The target is an aldo/keto reductase from Pseudomonadota.

Target sequence: MGCWAIGGRFFAGKQPLGFPDIDDDTAARTVHAALDAGIRVFDTAAVYGAGHSERLLGAALKGRNDALIISKLGTAFDGQTRQVLADQTDAADVDAAIDGSLRRLQRDHIDAMLLHLNALPVATATPIFEEMEKARQAGKIRAYGWSTDFPASAAAMADMPGFMGIEHAMNVFVDVPSIQATVEQHDLVAFIRSPLAMGLLTGKFDESSTVSSEDVRSVNSEKRDYFRDGKASPKHLANLDAVRDLLQTGGRTLAQGALGWLMAKSDRNLPLPGARTVEQVTDNAGAVDFGPLPDDVMREIETIVRREPEGEPRAR

Starting binder sequence: MMTERQVFRLLMRAAFGYSEKAKELIKSISSKSEGSSDEIEEKAASSYDDFVDFLLELYNELTSDS

Predicted structure:
Amino acid sequence: MGCWAIGGRFFAGKQPLGFPDIDDDTAARTVHAALDAGIRVFDTAAVYGAGHSERLLGAALKGRNDALIISKLGTAFDGQTRQVLADQTDAADVDAAIDGSLRRLQRDHIDAMLLHLNALPVATATPIFEEMEKARQAGKIRAYGWSTDFPASAAAMADMPGFMGIEHAMNVFVDVPSIQATVEQHDLVAFIRSPLAMGLLTGKFDESSTVSSEDVRSVNSEKRDYFRDGKASPKHLANLDAVRDLLQTGGRTLAQGALGWLMAKSDRNLPLPGARTVEQVTDNAGAVDFGPLPDDVMREIETIVRREPEGEPRAR
Amino acid sequence: MMTERQVFRLLMRAAFGYSEKAKELIKSISSKSEGSSDEIEEKAASSYDDFVDFLLELYNELTSDS
């Protein structure tokens, strides 16, 4: 379960980085519904809700030793103002960042800790991963990895003893063969970020839909083009319409079909769809029961879907 | 012999969602590994909690010798 949205609001100045209009009771019920549906992996980050996502998970998962936590470090924040601060690129900050996450999560260990600096140069990242290895030896984390879209960054760290996986963006609209090949070459796990294209692949948006100005999706991005001026991208909506019936094969919902596409692309893909409601997390969990899309459906989708060529990875 | 990464991948797959489809995927991953483990396949047929506990213990053994 992706836990960005349940953390609620946080900001860089006036720029929203989170999702409005979620209360802690609804978020906790959603986490418990994930567990009831058989989900045992929760993906969060220290920066989500300026620490609030980790605190919420810690309370909701208390006593659930069968729940595995993925978290992320590399950005300072102020929990009172909910402000994102400077990137923490100094390896001396790693142990304190891990201890902060352990305290918020109310756990003695984290199952995987990821570097949350997508475009950090390998030379700067190397000392950070050396400190993560020390934390692994101390029993504070079981594994580490990198949240990065850069194949060269993933490959550069693959020989480190505790480096087990990467988190990268991928979905029906955005295929990334370069980083997928690196994952396979180094026998890594791929935690898939944005598997539902920030909700577009649920079918809840059309040409008339708008998102709140307080929603992270309202912020225009050159590299993440699912929304523009708070409206769903017409090209992505057209792609969705073209493949809708194929994604719904076998009685799948659109979300379940989009997750099934990722499962069919590689058995190394672990999709991390976000959820803010019991209905959303229950729907997402049902994708595992359907499994990967059939091969003939996959071939037909690849004939119809129109994607931009694989470009440069995003800096953020 | 299974590597730490192969065991970590199985652990993540099991923890992601346990169903008959997930069991089929786990067996497929195990059979692609250098020297599939009959013990893993036997534990995949047991209760979900027993299988996750087995993978956690195996992972911890492999990483404690590093």

All structures and mutation effects here are computed predictions, not measurements.

## Variant 1

What happens with R5->Y, in the binder's first helix?

Result: Predicted affinity decreases sharply. Binder R5 hydrogen-bonds to the backbone of target A158, F163 and H186 and rests against M164 and L188. With tyrosine, the model cannot place the binder reliably. A rigid ring with one hydroxyl is probably a poor substitute for a flexible, charged side chain that reaches several backbone carbonyls.

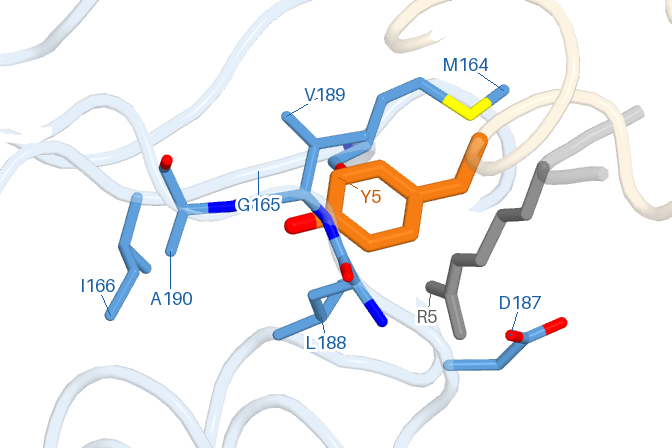
R5->Y overlaid on the parent's pose near target M164, D187 and L188, with the old side chain gray, the new one orange and target residues blue. In every panel, a dashed line is a polar contact in that particular model; some don't hold up in repeat predictions, and the text doesn't count them.

## Variant 2

How does R5->Y fare alongside A22->V in helix 2 and L56->M in helix 4?

Result: This variant is predicted to bind worse than the parent sequence. Binder A22 only grazes target V288, while L56 lies against target R142. No dependable pose emerges. The loss is smaller than with tyrosine alone, but neither added mutation can be singled out as the reason.

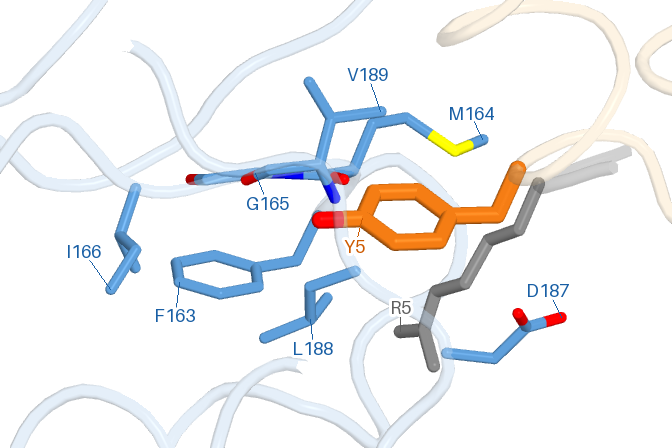
R5->Y superimposed on the parent's pose, beside target F163, M164 and L188.

## Variant 3

What do Q6->N and F8->Y in helix 1 do together with L56->Y?

Result: The predicted loss is large. Binder Q6 hardly reaches target D187, but F8 sits on a hydrophobic patch formed by target A143, M164, V189 and F191. Burying a hydroxyl there could be costly, as could a ring crowding target R142 from position 56. The pose is uncertain, and these possibilities cannot be separated.

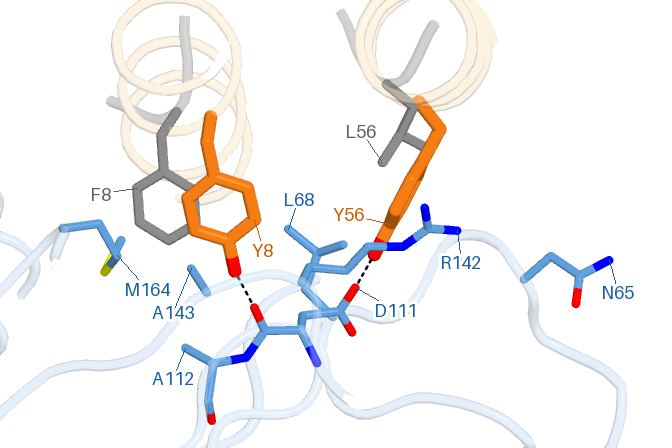
F8->Y and L56->Y with target R142, A143 and M164.

## Variant 4

What is the effect of an aliphatic side chain, R5->L?

Result: The modelled interaction gets weaker, and the binder has no reliable placement. Leucine could in principle keep the nonpolar contact with target M164, but its side chain cannot donate hydrogen bonds. That suggests greasy contact alone is not enough here.

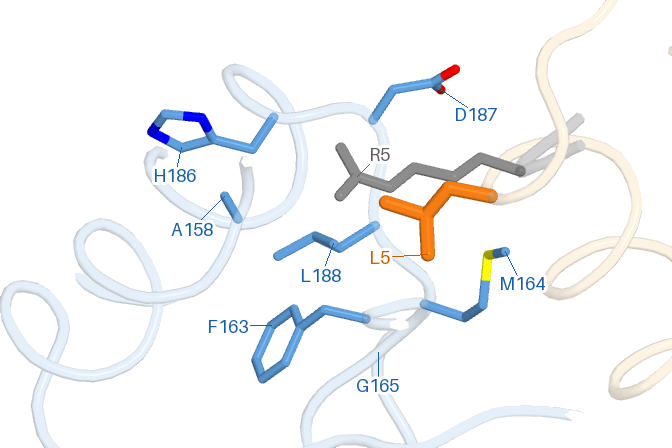
R5->L laid onto the parent's pose near target A158, F163, M164 and H186.

## Variant 5

What follows from one extra methyl group in helix 4, V52->I?

Result: Predicted affinity increases. Neither valine nor isoleucine makes steady contact with the target, and the one contact lost lies elsewhere, between binder R13 and target L270. The contacts do not explain the gain, though better packing within the binder is conceivable. V52->I joins the parent sequence.

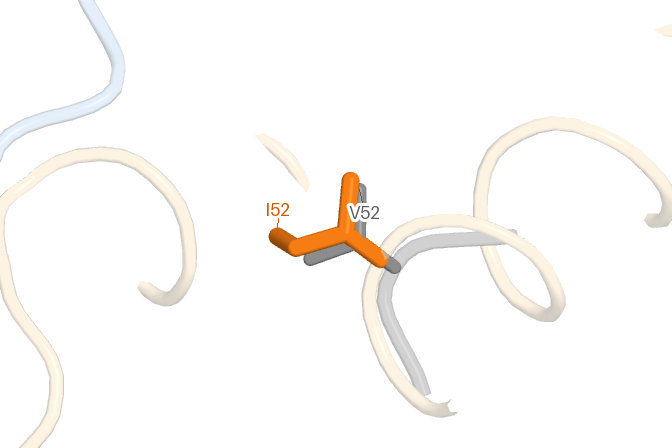
V52->I, with no target residue near enough to draw.

## Variant 6

How does the updated parent sequence respond to R5->F?

Result: The mutation is expected to hurt. Binder R5 still makes its backbone hydrogen bonds in the parent sequence and also leans on target D187. Phenylalanine offers neither a donor nor a positive charge, which may be why the model finds no convincing pose.

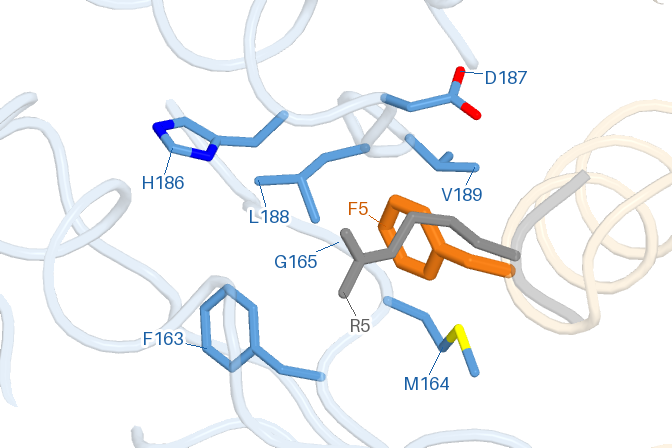
R5->F overlaid on the parent's pose among target F163, M164, H186 and D187.

## Variant 7

What comes of combining F8->I, S19->L in the loop after helix 1, and I29->V in helix 2?

Result: The variant is predicted to bind much worse, with no trustworthy pose. In the parent sequence, binder S19 brushes target V288 and D289, and I29 rests on D267. Branched isoleucine may cover the patch around target V189 and F191 less fully than the ring of F8, although all three mutations could contribute.

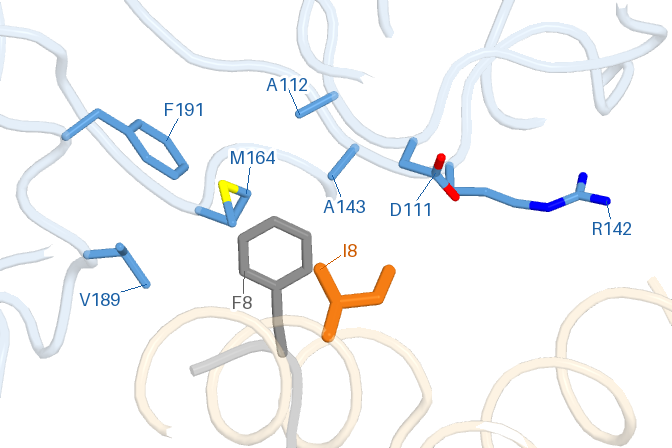
F8->I facing target A143, M164, V189 and F191.

## Variant 8

What about two neighbouring loop mutations, Y18->K and S19->L?

Result: Together they bring a predicted loss. Binder Y18 only skims target G38, whereas K18 lies against V288 and D289 and forms a salt bridge with the latter. L19 gives up the serine's light contact with those same residues. An exposed salt bridge may be worth little, and the loop may prefer its original residues. A new contact does not guarantee a better design.

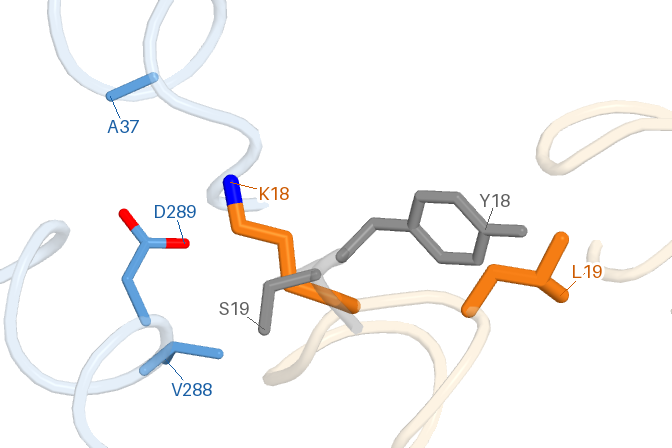
Y18->K and S19->L near target V288 and D289.

## Variant 9

How does F8->L perform with D49->E and N60->T, both in helix 4?

Result: The modelled interaction gets far weaker, and the pose becomes unreliable. Binder D49 lies near target D66, a like-charge pairing that glutamate would not remove, and N60 scarcely touches target R142. All three replacements of F8 accompany large losses, suggesting that the patch prefers a flat, wholly nonpolar ring, but none is tested alone.

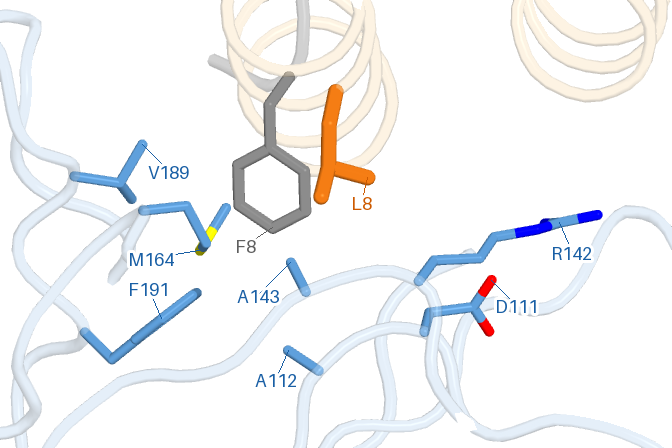
F8->L beside target A143, M164, V189 and F191.

## Variant 10

What happens when helix 1 carries both R5->I and L11->W?

Result: Predicted affinity decreases. The binder shifts, with I5 lying along target P161 to M164 without the arginine's hydrogen bonds, while W11 keeps the leucine's contact with target L68. Binder F8 slides off target V189 and F191 toward R142, and binder R9 trades its salt bridge with D187 for a hydrogen bond to the F163 backbone. A new salt bridge from binder E4 to target R136 apparently does not compensate. Either mutation could drive the shift.

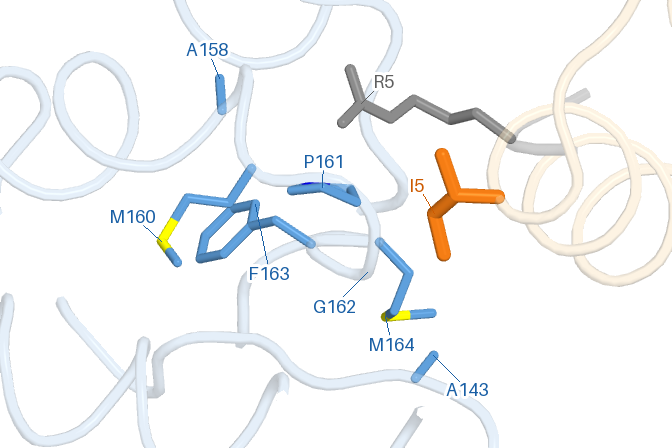
R5->I next to target P161, G162, F163 and M164.

## Variant 11

What is the combined effect of R5->K, R9->L and F16->S along helix 1?

Result: This variant is predicted to bind better. Binder K5 keeps the hydrogen bonds to the backbone of target A158 and H186, though not F163, so it retains chemistry that the other replacements lack. L9 still contacts target V189 and R268, losing the salt bridge with D187 but also a likely repulsion from R268. S16 makes only glancing contacts where phenylalanine lay against target L270, P271 and V288, and binder E4 now touches target M164. No single mutation can take the credit, and all three enter the parent sequence.

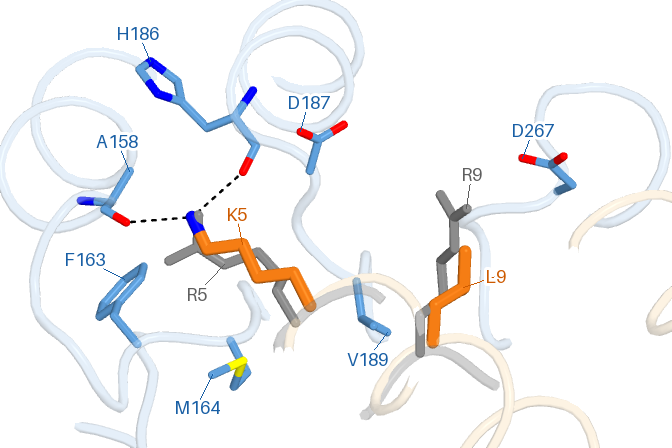
R5->K and R9->L with target A158, H186, D187 and V189.

## Variant 12

What does a larger ring in helix 4, Y59->W, do?

Result: Predicted affinity is essentially unchanged. Binder Y59 hydrogen-bonds to the backbone of target R142 and contacts R142 and M164. Tryptophan lacks that bond and lies against R142 and A143. Elsewhere, binder F8 loses contact with target A143, L56 with R142, and D49 its salt bridge with R40. The broader ring may offset these losses. The parent sequence keeps tyrosine.

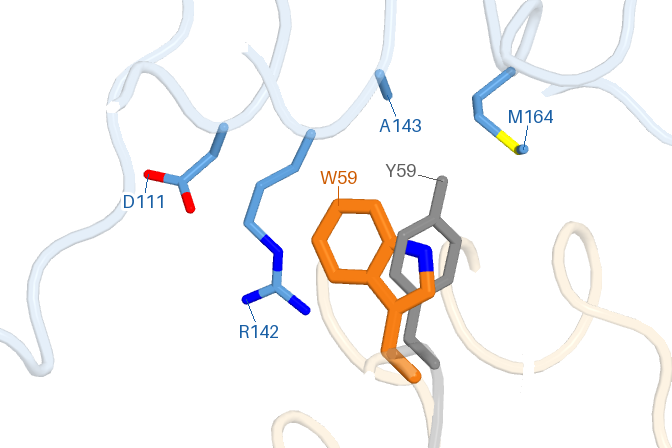
Y59->W near target R142, A143 and M164.

## Variant 13

How do A15->L in helix 1 and D49->Y in helix 4 fare together?

Result: They are expected to hurt badly, and no dependable pose remains. Binder A15 sits close against target R40, V41 and L68, making backbone-to-backbone hydrogen bonds with the first two. Leucine could force those backbones apart. Tyrosine at binder position 49 removes the like charge near target D66 but also rules out the salt bridge with R40, so either mutation may be responsible.

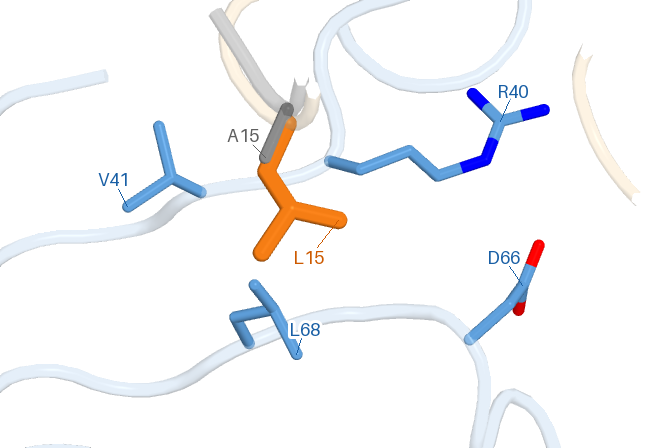
A15->L superimposed on the parent's pose beside target R40, V41 and L68.

## Variant 14

What results from two lysines, R13->K in helix 1 and T63->K in helix 4?

Result: The predicted gain is large. Binder K13 keeps the arginine's hydrogen bond to the backbone of target N269, adds one to that of D267 and rests against D267. This loop may suit a compact ammonium group. Binder K63, like the threonine, hydrogen-bonds with target R136, and now lies against it despite their like charges. Binder E4 leaves target M164 for a salt bridge with R136, perhaps easing that repulsion. Binder Y48 moves its hydrogen bond from the backbone of target G38 to that of D66, while D49 loses its salt bridge with R40. The two mutations share the credit, and both are kept.

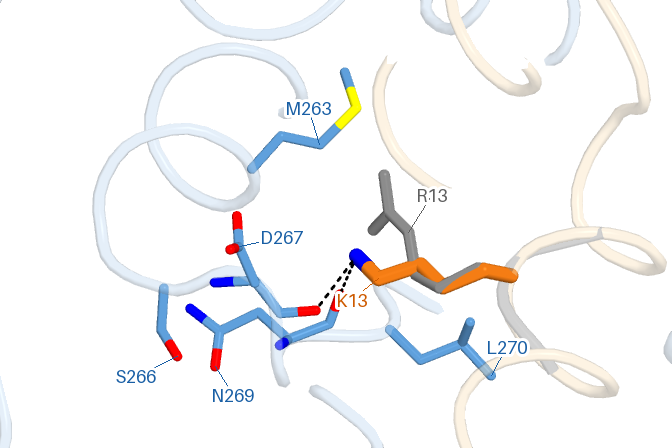
R13->K with target S266, D267, N269 and L270.

## What the predictions favor

The best design carries R5->K, R9->L, R13->K, F16->S, V52->I and T63->K. It is predicted to bind much better than the start, with a confidently modelled interface.

Final binder sequence: MMTEKQVFLLLMKAASGYSEKAKELIKSISSKSEGSSDEIEEKAASSYDDFIDFLLELYNELKSDS

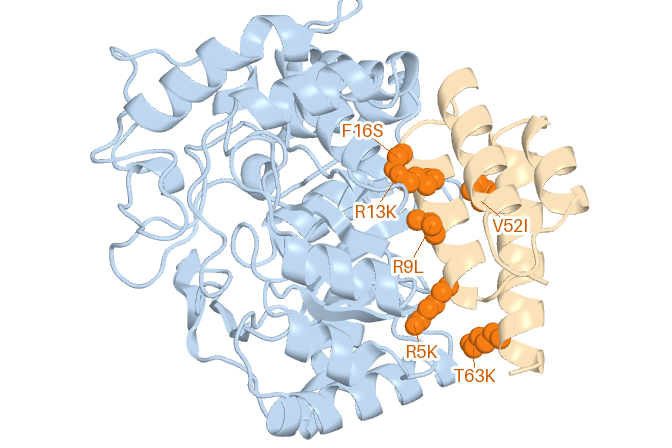
The final complex, with the target pale blue, the binder pale orange and side chains that differ from the start as orange spheres.

Helix 1 carries most of the modelled interface. The predictions favor flexible, positively charged donors at binder positions 5 and 13, reaching the target backbone at A158 and H186 and at D267 and N269. Between them, binder F8, L9 and M12 cover the nonpolar surface of target A143, M164, V189, F191 and L270. Position 15 seems best kept small, so that its backbone can meet target R40 and V41.

In helix 4, the predictions favor isoleucine at position 52 and accept tyrosine or tryptophan at 59, against target R142. Binder K63 and E4 both engage target R136 in the best design.

The clearest thing to avoid is an aromatic or aliphatic residue at position 5. Replacing F8, enlarging A15 and placing leucine at 19 also look unfavorable, though that evidence comes only from combined mutations.